A minibinder against a RusA family endodeoxyribonuclease

The surface this binder covers is one face of a helix, together with neighbouring strands and loops, on a RusA family crossover junction endodeoxyribonuclease from Clostridioides mangenotii. It mixes aromatic and aliphatic side chains with charged ones, and the 63-residue binder lays its second and third helices across it. Nothing here has been measured: all structures and effects on binding come from computation.

Target sequence: MKVEFTIPGECVSKDRPRFNNGHARTTDKTRYFEQSIKYLYGKRHYFEGLIIVSIDIYSKKPKNPSYIRPTKKDIDNMVKAVLDGLNGKAFKDDRYICELHASKHYSNDPRVEVTIEDLI

Starting binder: SREELARAIRELMERYLREADDPEEAALKYLVEAGRLVEESGEENGEELVYEVYREYRRRVEQ

Folding the sequences together gives this model.
């Protein structure tokens, strides 16, 4: 079984606790992002067993980028946010992901493209 | 109905676009509320409306 799924918008990264005024707002964005994924995934296939996941992240290009690919947010934190949104909705637990591919790119259409497929 | 869902989703977009102090947060709130409406409606492929309206919203906010 294979599901291709698009999350519109800028990807959020999983935040770490900080002692400043930004904590509540940053936590809210992560929570909203993860919740939106659950609703948008909807009634798509629920994967049971070992799976392969690809996550391709597209961010808006700044006017004068220093690099040809995005560097502002750590890709592992972005992947964590996406997987937490899918967890319990697309699959039982991300421990069943045996192969994970992730990439960051610039685009005029910010979004996250997710592919989930059975290993066997 | 699908028409009622589309109308409700567009009304959500207009509300969040108009009220935005923080456009990124507003877009996320829109996605959550529109996604909830799709789930409640039971409309097959209703998330496609959320994508279409969101892309329109992004273009308008960026202008």
């Amino acid at each position: 079984m294979k599901v291709e799924f698009t999350i519109p918008g800028e990807c959020v990264s999983k935040d770490r606790p900080r002692f400043n005024n930004g904590h509540a707002r940053t936590t809210d964005k992560t929570r909203y992002f993860e919740q939106s994924i659950k609703y948008l995934y909807g009634k798509r296939h629920y994967f049971e067993g070992l799976i392969i996941v690809s996550i391709d992240i597209y961010s808006k290009k700044p006017k004068n980028p220093s690099y040809i690919r995005p560097t502002k947010k750590d890709i592992d934190n972005m992947v964590k946010a996406v997987l937490d949104g899918l967890n319990g909705k697309a699959f039982k637990d991300d421990r069943y992901i045996c192969e994970l591919h992730a990439s960051k790119h610039y685009s005029n259409d910010p979004r996250v493209e997710v592919t989930i497929e059975d290993l066997i | 109905s699908r028409e009622e869902l589309a109308r409700a989703i567009r009304e959500l977009m207009e509300r969040y676009l108009r009220e935005a102090d923080d456009p990124e947060e507003a877009a996320l709130k829109y996605l959550v509320e529109a996604g909830r409406l799709v789930e409640e409606s039971g409309e097959e492929n209703g998330e496609e409306l959320v994508y279409e309206v969101y892309r329109e919203y992004r273009r308008r906010v960026e202008q």

Each design adds substitutions to the parent sequence, meaning the best binder so far. Substitutions always refer to the binder.

With R36K and V50A, predicted binding is reduced. In the binder's second helix, Lys36 lies against target Tyr39 as arginine did. In the third, Ala50 only grazes target Leu40, which valine rested on, and binder Leu28 loses target Val12. Thinner hydrophobic contact may be the cost. The parent sequence stays.

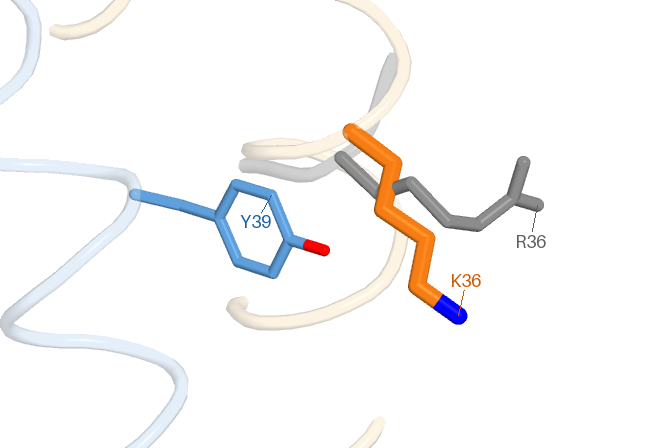
R36K beside target Tyr39, with the old side chain in gray, the new one in orange and target residues in blue. Each close-up shows one of several predicted models, with close polar atoms joined by dashes; the text goes by what most predictions agree on, which may be fewer bonds.

The pair E25Q and E39R is expected to reduce affinity, and is not kept. Gln25 still touches target Lys29 and Tyr32, while Arg39 takes over glutamate's contact with target Tyr39. Neutralizing position 25 relieves a like-charge approach to target Asp28 but forfeits a salt bridge to target Arg25, possibly a poor trade.

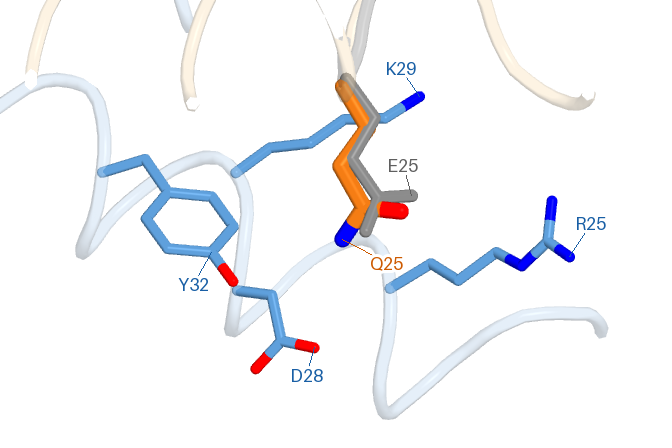
E25Q with target Arg25, Asp28, Lys29 and Tyr32.

On introducing L28M and Y51F, the modelled interface deteriorates sharply. Binder Leu28 had nestled among target Val12, Lys29, Tyr32 and Phe33, and binder Tyr51 against target Thr6 and Pro8. The variant cannot be placed reliably, so its contacts are unknown, and it is dropped.

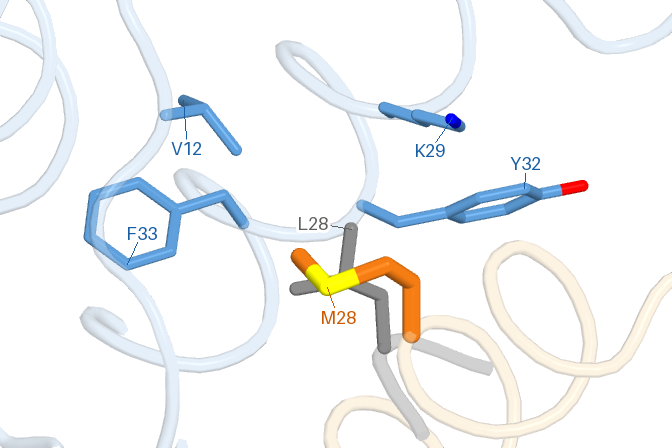
L28M with target Val12, Lys29, Tyr32 and Phe33.

A design with K29L and E62M is expected to be a weaker binder. Leu29 keeps lysine's contact with target Tyr32. Near the binder's C-terminus, Met62 cannot form glutamate's salt bridge to target Lys60 and merely brushes target Asn108, while binder Leu28 loses target Val12. These losses may explain the result, and the parent sequence stands.

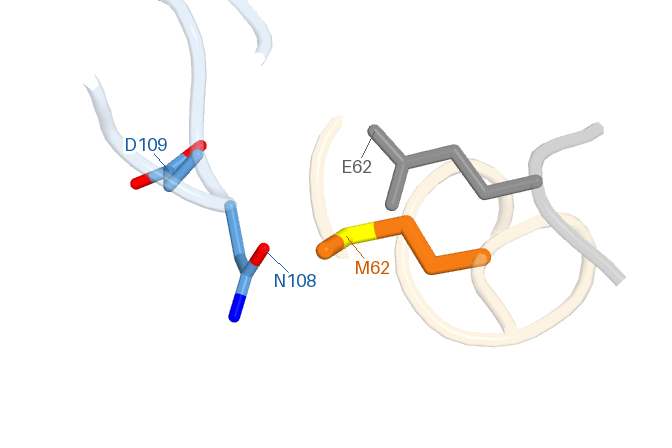
E62M near target Asn108 and Asp109, with the old binder laid onto the new pose.

Combining R36I and E47W greatly reduces predicted binding. Binder Arg36 had leaned on target Tyr39, and binder Glu47 had touched target Leu40 and paired with target Arg44. A branched isoleucine or bulky tryptophan may fit badly here, but the pose is too uncertain to tell. Neither is retained.

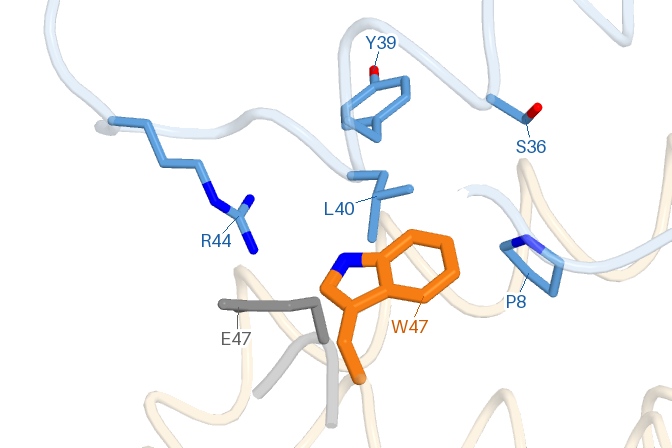
E47W with target Pro8, Ser36, Tyr39, Leu40 and Arg44.

With E25G and Y51F, the modelled interface deteriorates. Phe51 keeps target Thr6 and Pro8 and also reaches target Asp109 and Arg111. Gly25, however, gives up the salt bridge to target Arg25 and the contact with target Tyr32, and glycine tends to destabilize helices. Position 25 is a plausible cause, and both substitutions are discarded.

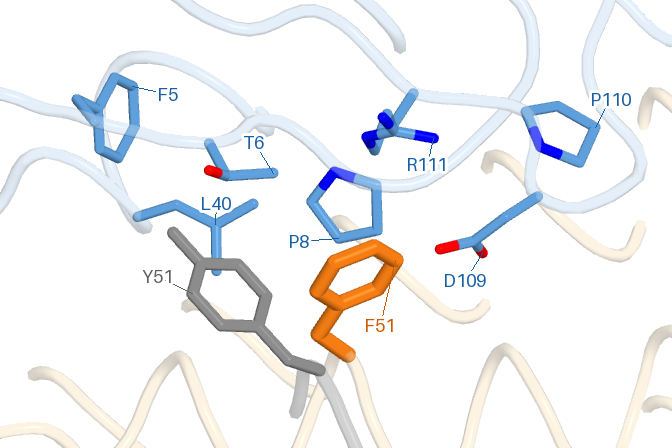
Y51F with target Thr6, Pro8, Asp109 and Arg111.

Pairing R36K with R55Y improves predicted binding. Lys36 again rests on target Tyr39. In the third helix, Tyr55 exchanges arginine's salt bridge to target Asp109 for a hydrogen bond, and its ring lies against that residue and target Pro8. Binder Tyr54 gains a hydrogen bond to the backbone of target Gly9, although binder Leu28 and Val50 lose some packing. The new tyrosine's blend of nonpolar and polar contact probably helps, but it is not tested alone. This becomes the parent sequence.

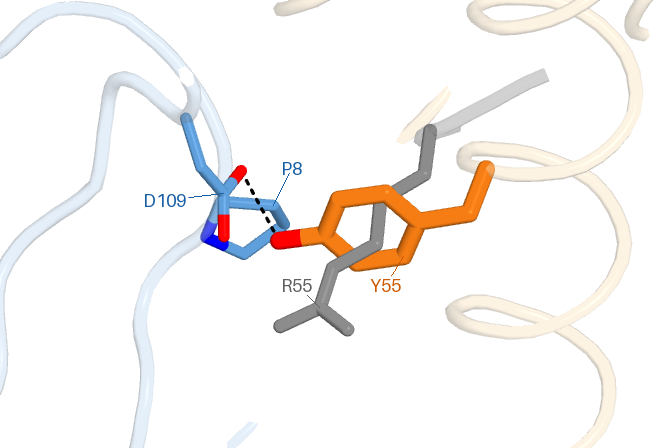
R55Y with target Pro8 and Asp109.

Adding E47Q and E48K is expected to enhance affinity. In the current parent sequence, Glu47 has no lasting contact with the target. Gln47 touches target Leu40 and hydrogen-bonds to target Arg44 and the backbone of target Tyr39 and Leu40. An amide can donate hydrogen bonds as well as accept them, which may suit this helix end better than a carboxylate. Position 48 makes no stable contact either way, though its charge could matter. Both are carried forward.

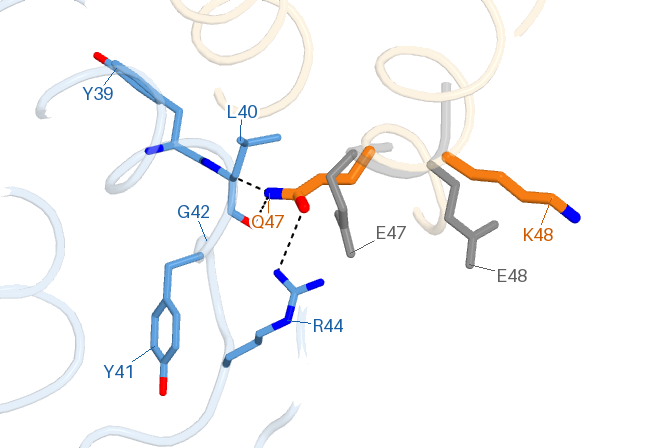
E47Q and E48K with target Tyr39, Leu40 and Arg44.

With E24S and L31Q, predicted binding falls steeply. Ser24 offers target Lys29 a hydrogen bond in place of a salt bridge, and Gln31 scarcely reaches target Pro8 and Ser36, where leucine sat snugly. Binder Gln47 and Tyr51 also lose backbone hydrogen bonds. A polar group at this central, nonpolar position may loosen the whole fit. The pair is dropped.

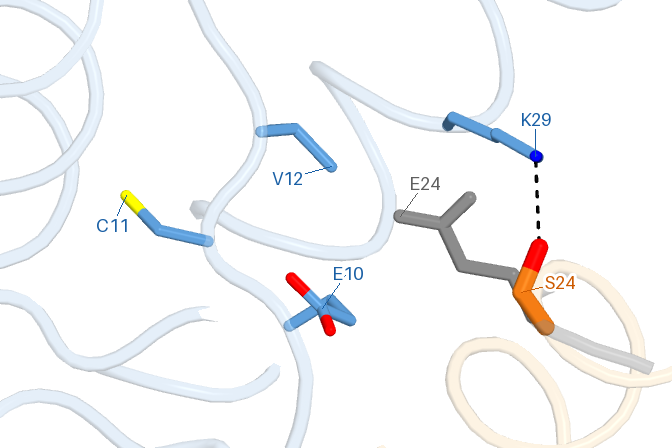
E24S with target Glu10, Cys11, Val12 and Lys29.

The design carrying L31S and E39Y is expected to be a much weaker binder, and is set aside. It has no dependable pose, so what replaces binder Leu31's contacts with target Pro8 and Ser36, or binder Glu39's with target Tyr39, is unknown. The result is consistent with position 31 needing hydrophobic bulk.

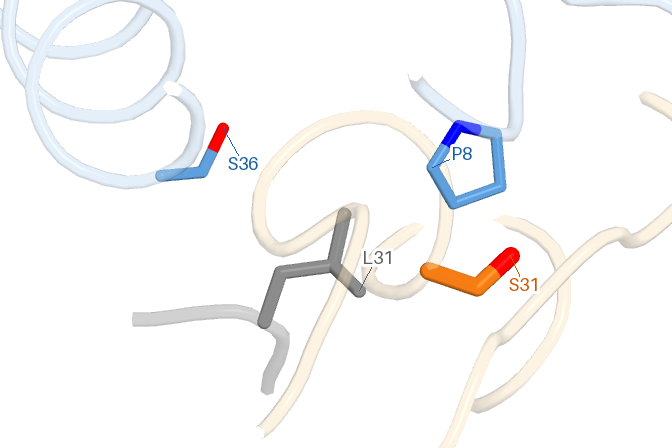
L31S near target Pro8 and Ser36, with the variant laid onto the earlier design's pose.

Substitutions K29F and E39A reduce predicted binding. Phe29 still meets target Tyr32, and Ala39 still meets target Tyr39. Elsewhere, binder Tyr55 loses target Pro8, binder Glu24 shifts its packing from target Lys29 to Glu10, and binder Arg58 gains a hydrogen bond to the backbone of target Asn108. These mixed changes offer no clear explanation. The parent sequence is unchanged.

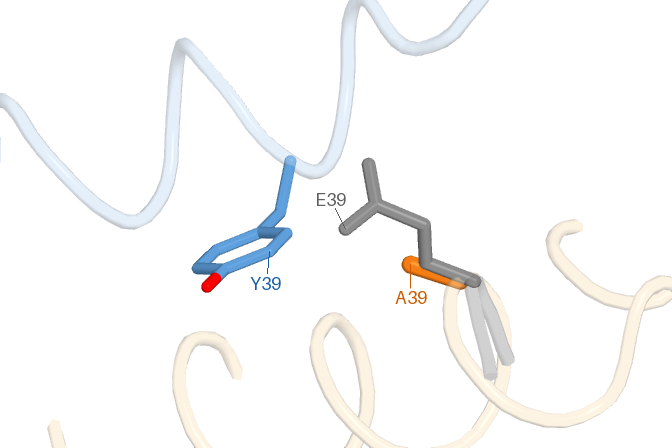
E39A beside target Tyr39.

With E25Q and R58P, the modelled interface deteriorates badly, and neither is kept. Gln25 again loses the salt bridge to target Arg25. Pro58 abandons arginine's salt bridge to target Asp109 and its hydrogen bond to the backbone of target Pro110, and proline may also distort the third helix.

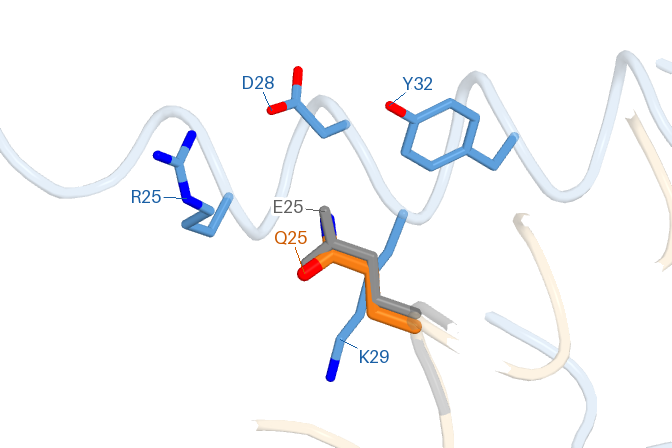
E25Q with target Arg25, Asp28, Lys29 and Tyr32.

Together, Y54H and R58H are expected to reduce affinity greatly. His54 stays against target Pro8 but lacks tyrosine's hydrogen bond to the backbone of target Gly9. His58, shorter than arginine and mostly neutral, holds no lasting contact. Binder Gln47 and Tyr51 lose backbone hydrogen bonds too, which scattered gains elsewhere apparently cannot offset. The parent sequence remains.

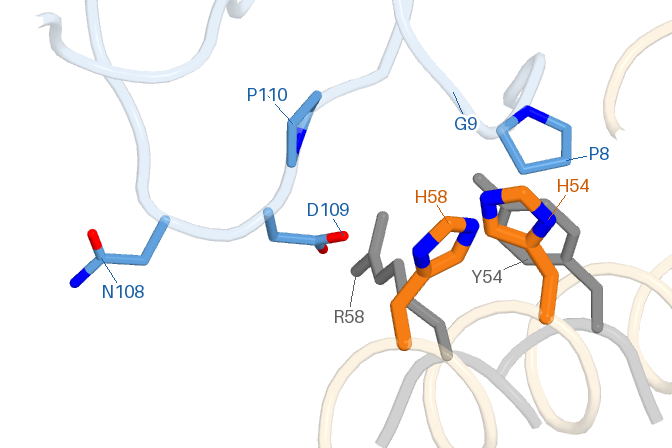
Y54H and R58H with target Pro8, Gly9, Asp109 and Pro110.

For E39D with Y51H, predicted binding is strongly reduced. Asp39 only skims target Tyr39. His51 retains target Pro8 but loses tyrosine's contacts with target Thr6 and Leu40, including the hydrogen bond to the Thr6 backbone, and binder Arg58 parts from target Asp109. Both replacements seem too short, and both are discarded.

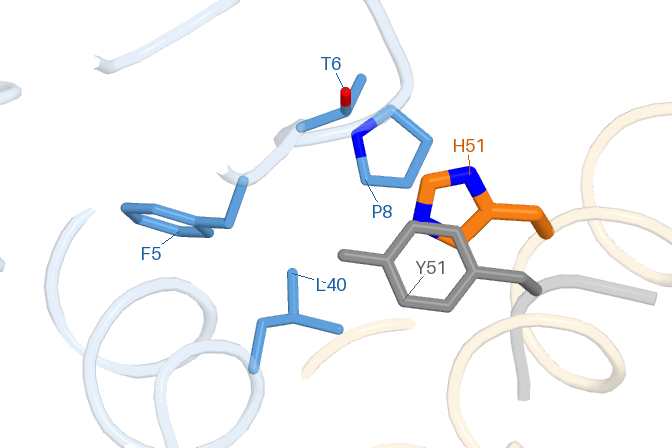
Y51H with target Phe5, Thr6, Pro8 and Leu40.

A design with K36F and Q47S is expected to bind far more weakly. Phe36 preserves the contact with target Tyr39, whereas Ser47 loses glutamine's hydrogen bonds and its contact with target Leu40, hardly reaching target Arg44. Serine is polar but probably lacks the length. The pair is not retained.

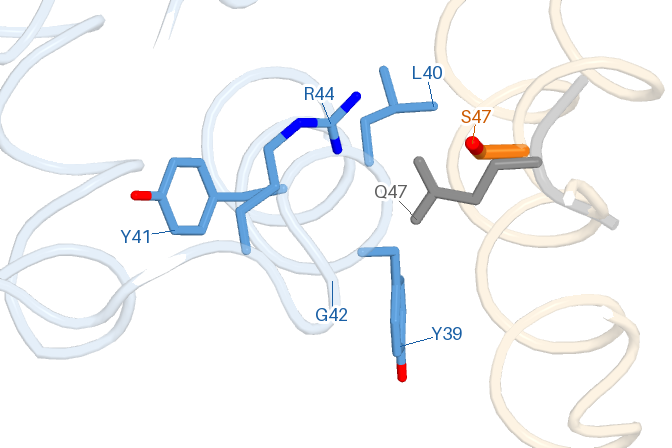
Q47S with target Tyr39, Leu40 and Arg44.

With A27T and K29F, the modelled interface improves, and both are kept. Thr27 lightly touches target Pro8 and Gly9, where alanine made no stable contact, and Phe29 lies against target Tyr32 as lysine did. Binder Leu31 gains target Leu40, while binder Val32 loses target Tyr39 and binder Gln47 its hydrogen bond to the Leu40 backbone. Since K29F was also in a design predicted to be weaker, its partner substitution probably matters.

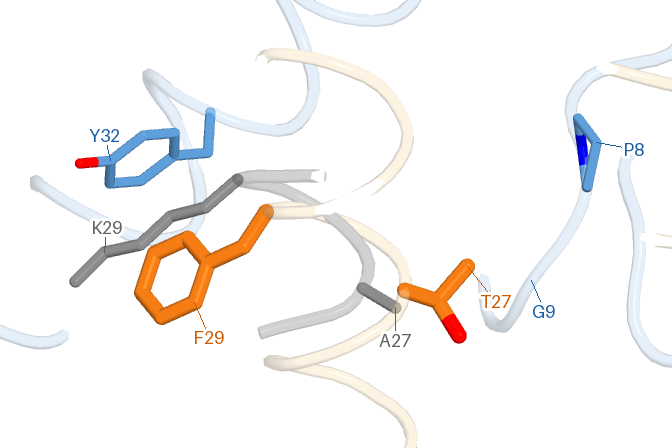
K29F and A27T with target Pro8, Gly9 and Tyr32.

This is the best design overall, carrying A27T, K29F, R36K, E47Q, E48K and R55Y. Its interface is modelled with confidence, and its predicted binding is far better than that of the starting binder.

Final binder: SREELARAIRELMERYLREADDPEEATLFYLVEAGKLVEESGEENGQKLVYEVYYEYRRRVEQ

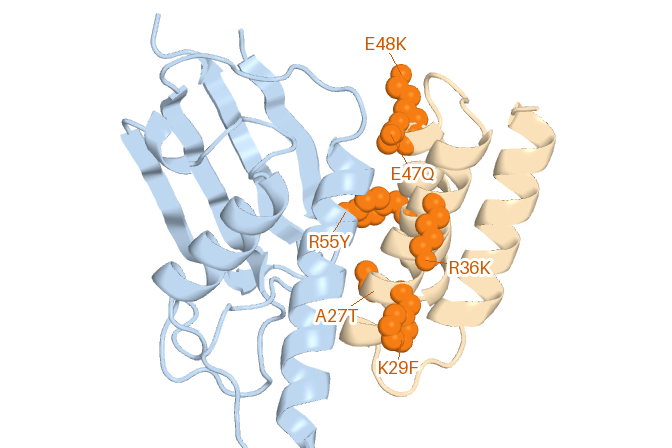
The whole final complex, with the target in pale blue, the binder in pale orange and side chains that differ from the start as orange spheres.

Substitutions came in pairs, so preferences at single positions are inferences. On the binder's second helix, the predictions favor hydrophobic Leu28, Leu31 and Val32 over the patch formed by target Pro8, Tyr32, Phe33, Ser36 and Leu40. They favor acids at binder positions 24 and 25, near the target's basic residues, and glutamate at 39 beside target Tyr39.

On the third helix, they favor long side chains that both pack and hydrogen-bond: Gln47 at the end of the target helix, Tyr51, Tyr54 and Tyr55 around target Thr6, Pro8 and Asp109, and Arg58 reaching the loop at target Asn108. They argue against polar residues at binder position 31, serine or tryptophan at 47, histidine at 51, 54 or 58, and glycine or proline within the binding helices.